Biochemist: The target is an archaeal protein, the TrmB N-terminal domain-containing transcription regulator from Candidatus Woesearchaeota. Its sequence is MRRQFKLMSFACKAIRFEELLMCSFDLNKTDYFIYNFMLEQKGKNLTVNEIAEKAGKERTVIQKSMKRLFERNLVKRFQENLENGGYRFYYAPVEKREIKARLRDTVRKWAANVESAVNRW
The binder we start from, and our first reference, is SIAELFKQLAREALYLARQILNVLDEEEDEDDEEADKILEELFTELFAVGEKLEEIIDEHENNQ

Folding the sequences together gives this model.
Amino acid sequence: MRRQFKLMSFACKAIRFEELLMCSFDLNKTDYFIYNFMLEQKGKNLTVNEIAEKAGKERTVIQKSMKRLFERNLVKRFQENLENGGYRFYYAPVEKREIKARLRDTVRKWAANVESAVNRW
Amino acid sequence: SIAELFKQLAREALYLARQILNVLDEEEDEDDEEADKILEELFTELFAVGEKLEEIIDEHENNQ
Repeated sequence: MRRQFKLMSFACKAIRFEELLMCSFDLNKTDYFIYNFMLEQKGKNLTVNEIAEKAGKERTVIQKSMKRLFERNLVKRFQENLENGGYRFYYAPVEKREIKARLRDTVRKWAANVESAVNRW
Repeated sequence: SIAELFKQLAREALYLARQILNVLDEEEDEDDEEADKILEELFTELFAVGEKLEEIIDEHENNQ
């Protein structure tokens, strides 16, 4: 019951929708900035080097951020195999529409749990 | 009573959830800033009500 009533962490009393997303997905400010920057690049799959160059951030910062965003299902990762046996990763953001669809599903499930709890009290 | 308070807060939470779903269902463009502001306000209120519901549930379970 307790986990089913939690929509998101209650420490996430964010006022802005962007801050709500940060808190809900356990993102720091850098990860959130990079995610939104990637959304602005619309339709492009970017390497860590390309993101770092365009965003004006160090490569190491982007690499760590991509790992965190990928672990939280906020970016997609694609692998390109190179002719000489190496490989390269490209990243694209999960779109806001997908995030909002996840929120819609969560709200529906949470509401159903509330209705069920009311019927049991 | 505690049961009446719980039901009152649950009805408020369900109302807020309905409003959130209506905004999400009516949104035509993911860059709709006005819809995003409305969602922020609704989620903020929902979190406040949800916190109160969890407190009541926690107190009920601790007294069992």
Every structure and outcome we discuss is a model's prediction; none has been tested at the bench.

Biochemist: The first step makes two replacements: A10→E on helix 1 and L39→K on helix 2. Should I expect them to leave binding to the target intact, or change it?

Structural biologist: Change it, much for the worse, according to the predictions, so the reference stands. In the reference, binder A10 lies lightly against target V114 and V118, and binder L39 rests on target F17. With both replacements the model no longer places the binder with any confidence. A likely reason is that each puts a charge against a greasy patch, though the pair can't be separated.

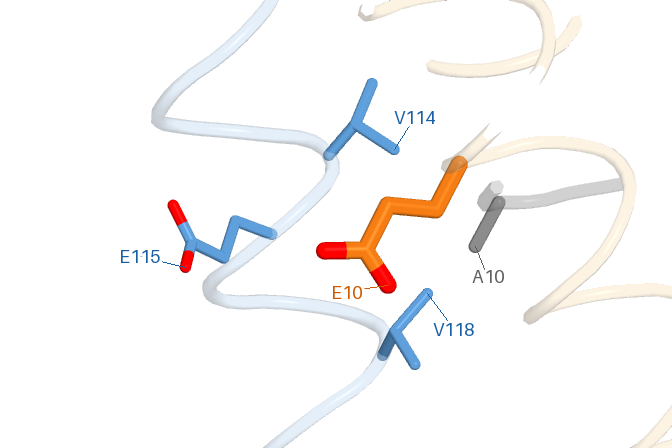
Close-up of A10→E, with the old side chain in gray, the new one in orange and target residues V114, E115 and V118 in blue. Each close-up shows one of several predicted models, with close polar atoms joined by dashes; the description keeps to bonds found in a majority of the models.

Biochemist: Next come D25→E on helix 1, and L46→I and I57→S on helix 2. Describe the change in predicted affinity.

Structural biologist: Predicted affinity holds steady, and the reference is kept. D25 forms a salt bridge with target R104; E25 leans on R104 and pairs with R108 instead. I46 still covers target W110, as L46 does. S57 keeps only a light touch on F5 and W121, where I57 sits firmly on F5. The acid at 25 probably helps hold the balance, since it still finds an arginine.

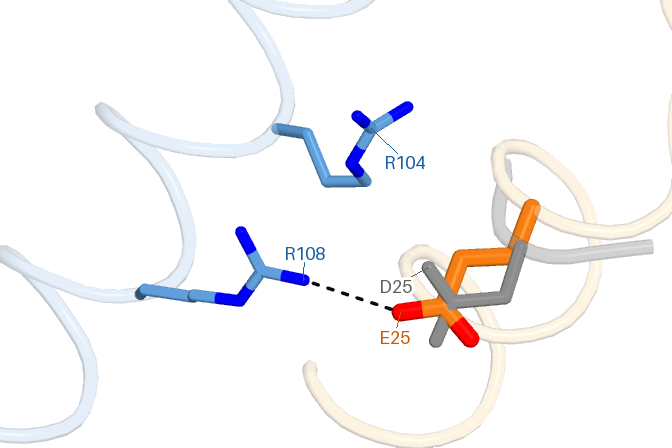
Close-up of D25→E beside target residues R104 and R108.

Biochemist: This step pairs L24→F, near the end of helix 1, with E30→P in the loop between the helices. Predict the outcome for complex formation with the target.

Structural biologist: Complex formation is predicted to be favoured, so both replacements are carried forward. L24 covers target K100 and R104; F24 reaches F17 and L103 as well. E30 sits close to target E95, a like charge, and P30 removes that while still resting on K96 and R97 and keeping a backbone hydrogen bond to K100. The larger ring and the lost repulsion may both contribute, but nothing here separates them.

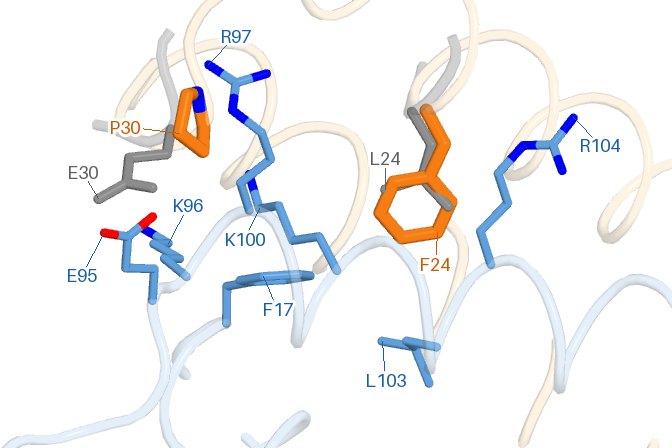
Close-up of L24→F and E30→P beside target residues F17, E95, K96, R97, K100, L103 and R104.

Biochemist: Now helix 2 takes E51→K and D58→E. Will these let the binder engage the target more strongly?

Structural biologist: No, about as strongly, by prediction, and the reference is unchanged. K51 grazes target F10 just as E51 does. D58 forms a salt bridge with target K6, while the longer E58 pairs with R2. One basic partner replaces another, which fits a level result.

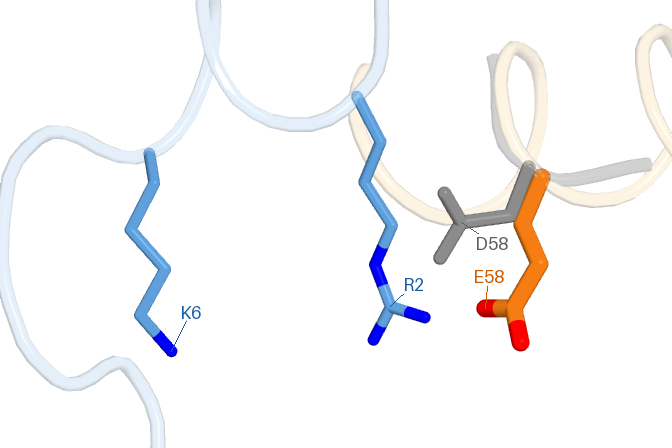
Close-up of D58→E beside target residues R2 and K6.

Biochemist: Back to position 24 on helix 1, with F24→E, alongside L39→I on helix 2. Do they weaken or strengthen binding to the target?

Structural biologist: The prediction is that they weaken it, so the reference stays. F24 covers target F17, K100, L103 and R104. E24 keeps only R104, now with a salt bridge, and nearby I20 loses V107. I39 still rests on F17, as L39 does. The new charge pair probably doesn't repay the lost ring contacts.

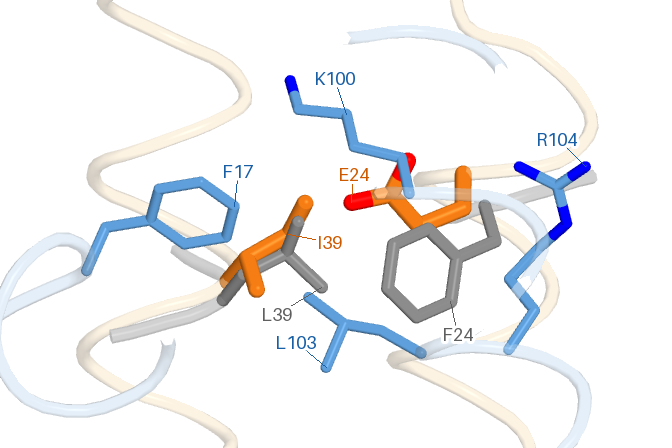
Close-up of F24→E and L39→I beside target residues F17, K100, L103 and R104.

Biochemist: Three replacements this time: L14→E and D25→V on helix 1, and L53→Q on helix 2. Is this a neutral change as far as binding goes?

Structural biologist: No, it's predicted to be strongly detrimental, and the reference holds. L14 nestles against target A111, V114 and E115, D25 forms a salt bridge with R104, and L53 lies on W110. Afterwards the model has no reliable placement for the binder. E14 would bring a charge to a largely greasy patch and towards an acid, E115, which may hurt, but the three can't be told apart.

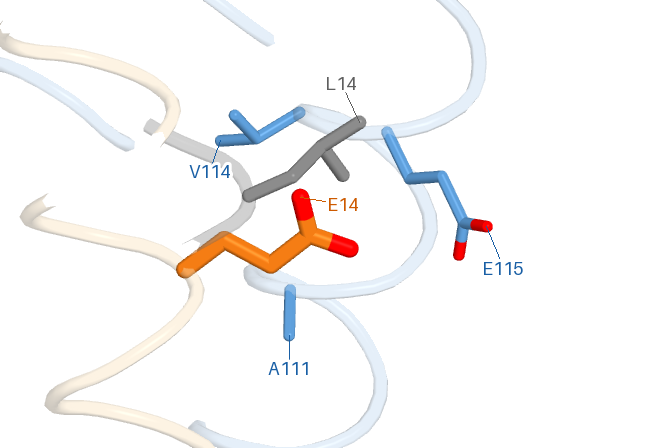
Close-up of L14→E beside target residues A111, V114 and E115.

Biochemist: Consider L21→I, mid-helix 1, and H60→K, near the end of helix 2. Should I expect binding to stay intact, or change?

Structural biologist: It is predicted to stay intact, with the reference kept. I21 covers the same target residues as L21: R104, V107 and R108. K60 still lies against W121, as H60 does. Leucine and isoleucine are alike in size and greasiness, which suits an even result.

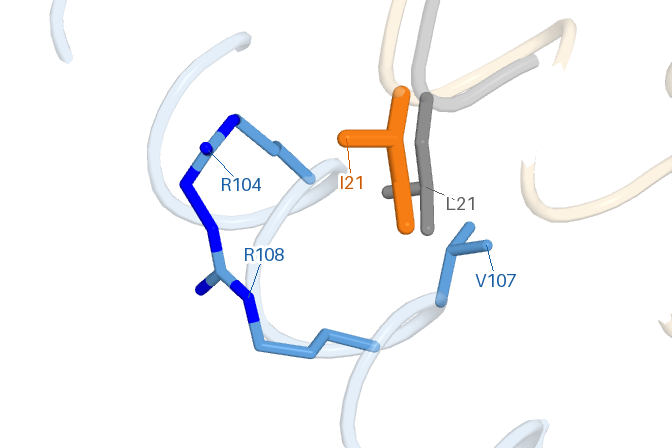
Close-up of L21→I beside target residues R104, V107 and R108.

Biochemist: Helix 2 now gets D36→H and E61→N. Describe the change in predicted affinity.

Structural biologist: Predicted affinity holds steady; the reference remains. D36 has salt bridges to target K96 and K100 but sits near E18, a like charge. H36 gives up the salt bridges, hydrogen-bonds to K100 and still covers F17. N61 loses E61's salt bridge with R2. Relief from E18 may offset some of the loss.

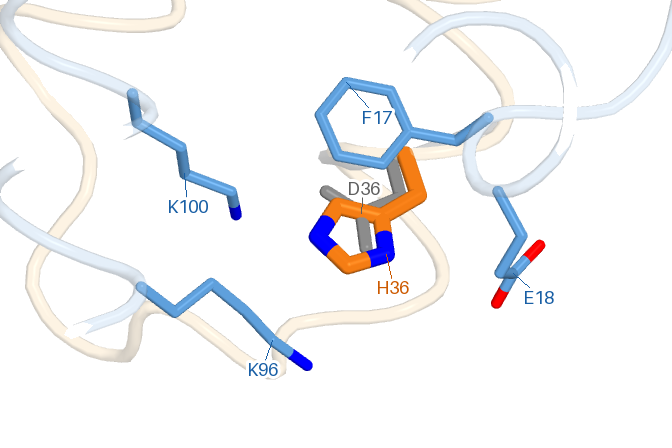
Close-up of D36→H beside target residues F17, E18, K96 and K100.

Biochemist: Position 21 on helix 1 returns with L21→R, joined by E61→K on helix 2. Predict the outcome for complex formation.

Structural biologist: Complex formation is predicted to be unaffected, and the reference is retained. That is surprising: L21 covers target R104, V107 and R108, while R21 keeps only R108, another positive charge. K61 also drops E61's salt bridge with R2. Binder A3 gains contact with W121, but the contacts don't really explain the even result.

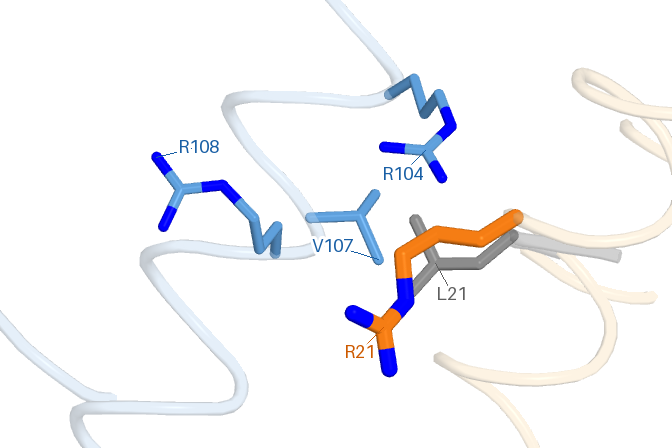
Close-up of L21→R beside target residues R104, V107 and R108.

Biochemist: Here F24→N on helix 1 comes with I57→R on helix 2. Will the binder engage the target more strongly?

Structural biologist: No, less strongly, by prediction, so the reference stays. N24 only grazes target K100 and R104, losing F24's contact with F17 and L103. R57 still lies on F5, as I57 does. Elsewhere, binder E27 loses its packing on K100 and F47 its contact with F10. A small polar side chain probably can't fill the space of the ring.

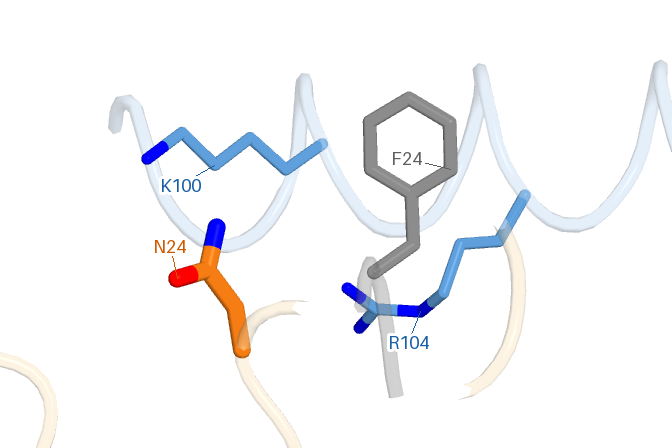
Close-up of F24→N beside target residues K100 and R104, with the old binder laid onto the new pose.

Biochemist: The next step combines L21→I on helix 1 with D36→E and D58→E on helix 2. Do they weaken or strengthen binding?

Structural biologist: They are predicted to strengthen it, and all three enter the reference. I21 keeps L21's contacts with target R104, V107 and R108. E36 keeps D36's salt bridges to K96 and K100, adds packing on K100 and is no longer close to E18. E58 gives up D58's salt bridge with K6. The longer acid at 36 is a plausible source of the gain, though it isn't tested alone.

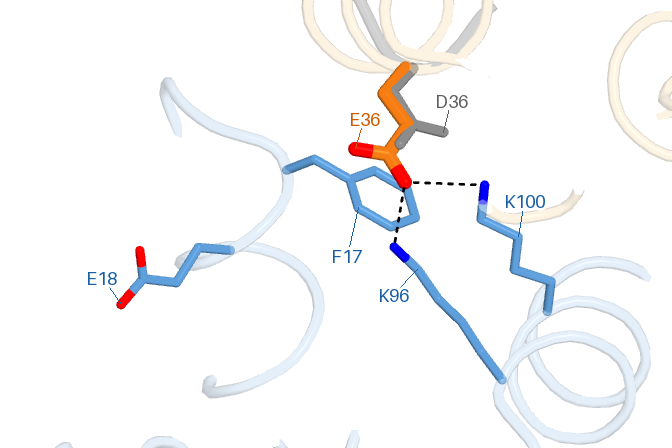
Close-up of D36→E beside target residues F17, E18, K96 and K100.

Biochemist: Two replacements on helix 2: T44→Q and G50→I. Is this neutral for binding?

Structural biologist: No, it's predicted to be beneficial, and both are carried forward. The side chain of Q44 keeps T44's hydrogen bond to the backbone of target A14. G50 merely grazes W110, while I50 rests on L7, M8 and V114. Binder F43 and F47 also gain contact with W110. Adding a greasy side chain where there was none likely helps, though the two replacements come together.

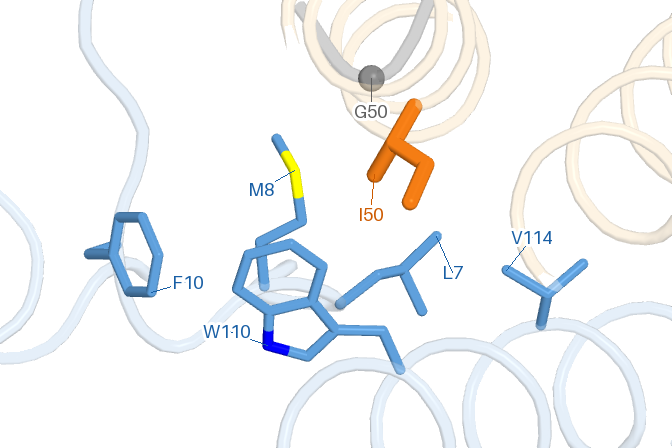
Close-up of G50→I beside target residues L7, M8, F10, W110 and V114.

Biochemist: Now three positions go back to their starting residues: I21→L on helix 1, P30→E in the loop and E58→D on helix 2. Should I expect binding to stay intact, or change?

Structural biologist: Change, much for the worse, by prediction; the reference stands. Locally little is lost: L21 matches I21's contacts, E30 still rests on target K96 and R97 and its side chain adds a hydrogen bond to the backbone of R97, and neither residue at 58 has a steady contact. But the whole pose shifts, and A3 loses W121 while F6 loses A117. The contacts don't show which replacement is responsible, or why the drop is so large.

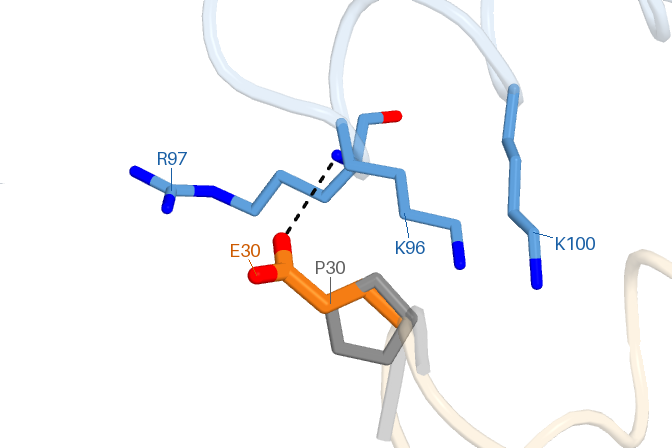
Close-up of P30→E beside target residues K96, R97 and K100.

Biochemist: This step makes F24→L on helix 1, with L46→F and E61→L on helix 2. Describe the change in predicted affinity.

Structural biologist: Predicted affinity falls, and the reference is kept. L24 still covers target K100 and R104 but loses F24's contact with L103. F46 stays on W110, and L61 rests on R3 and F5, where E61 touches F5 alone. Binder F47 loses F10 and A11, and I50 loses V114. The smaller side chain at 24 may be part of the cause, but the three replacements aren't separated.

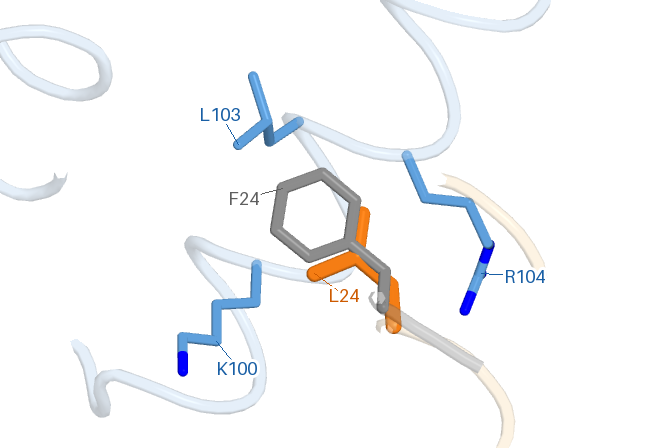
Close-up of F24→L beside target residues K100, L103 and R104.

Biochemist: Take A13→F on helix 1 and E61→I on helix 2. Predict the outcome for complex formation.

Structural biologist: Complex formation is predicted to be disfavoured, so the reference holds. A13 has no steady target contact, and F13 gains W110 and V114. Yet F47 loses F10 and A11, I50 loses V114, and I61 swaps E61's packing on F5 for a light touch on R2. A bulky ring in place of a small residue may disturb its neighbours more than it adds.

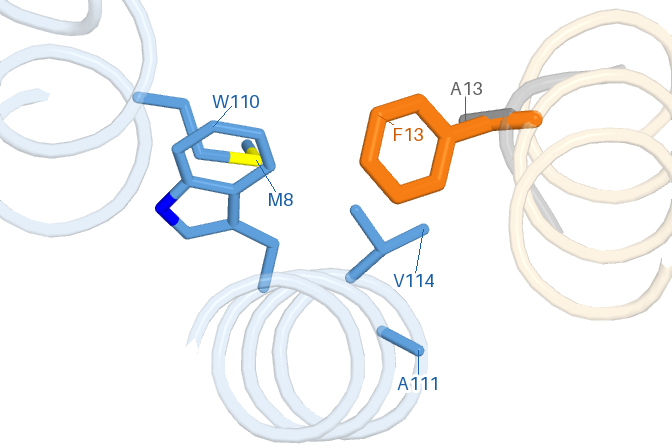
Close-up of A13→F beside target residues M8, W110, A111 and V114.

Biochemist: On helix 2, E51→W and E54→L. Will they let the binder engage the target more strongly?

Structural biologist: No, less strongly, by prediction, and the reference is unchanged. E54 has a salt bridge with target R3, and its side chain hydrogen-bonds to the backbone of L7 and M8; L54 only grazes R2, F5 and K6. W51 loses even E51's light touch on M8 and A11. Leucine can't replace E54's charge, which probably matters here, though W51 may share the blame.

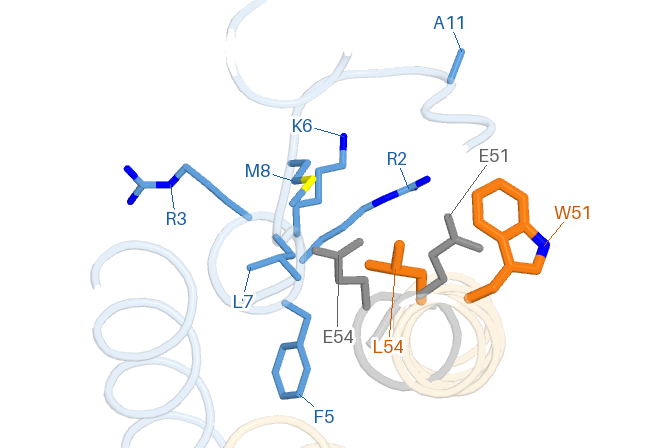
Close-up of E51→W and E54→L beside target residues R2, R3, F5, K6, L7, M8 and A11.

Biochemist: Which design ends up best?

Structural biologist: The reference set by T44→Q and G50→I, which also carries L21→I, L24→F, E30→P, D36→E and D58→E. It is predicted to be far better than the starting design. Its sequence is SIAELFKQLAREALYLARQIINVFDEEEDPDDEEAEKILEELFQELFAVIEKLEEIIEEHENNQ

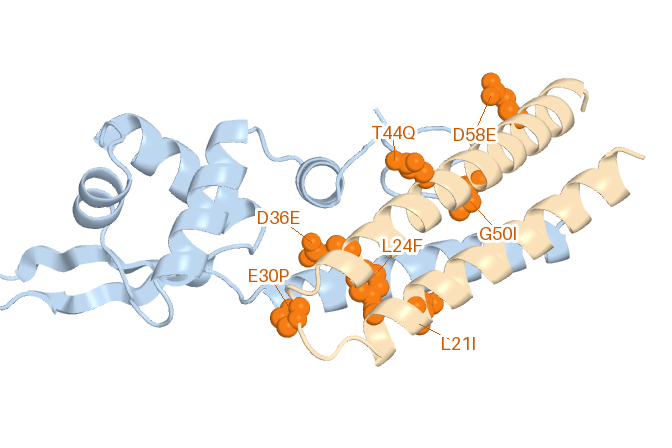
The whole final complex, with the target in pale blue, the binder in pale orange and the side chains that differ from the start as orange spheres.

Biochemist: So what does this target want from a binder?

Structural biologist: The predictions favor a greasy face ringed by acids. Position 24 gives the steadiest lesson: phenylalanine suits target F17, K100, L103 and R104, and glutamate, asparagine and leucine all accompany weaker predictions, though never alone. Greasy side chains also belong at 14, 39, 46, 50 and 53, facing target F17, L7, V114 and W110; charge or polarity at 14, 39 and 53 appears only in steps that fail badly. Keep 10 and 13 small. Acids suit 25, 36 and 54, near target R104, K96, K100 and R3, with glutamate looking better than aspartate at 36. Proline at 30 is a reasonable but unisolated choice. Position 21 is more forgiving, since leucine, isoleucine and even arginine can come out level. Above all, avoid burying charge against the target's greasy patches, and don't assume that a bulkier side chain or an extra contact will help.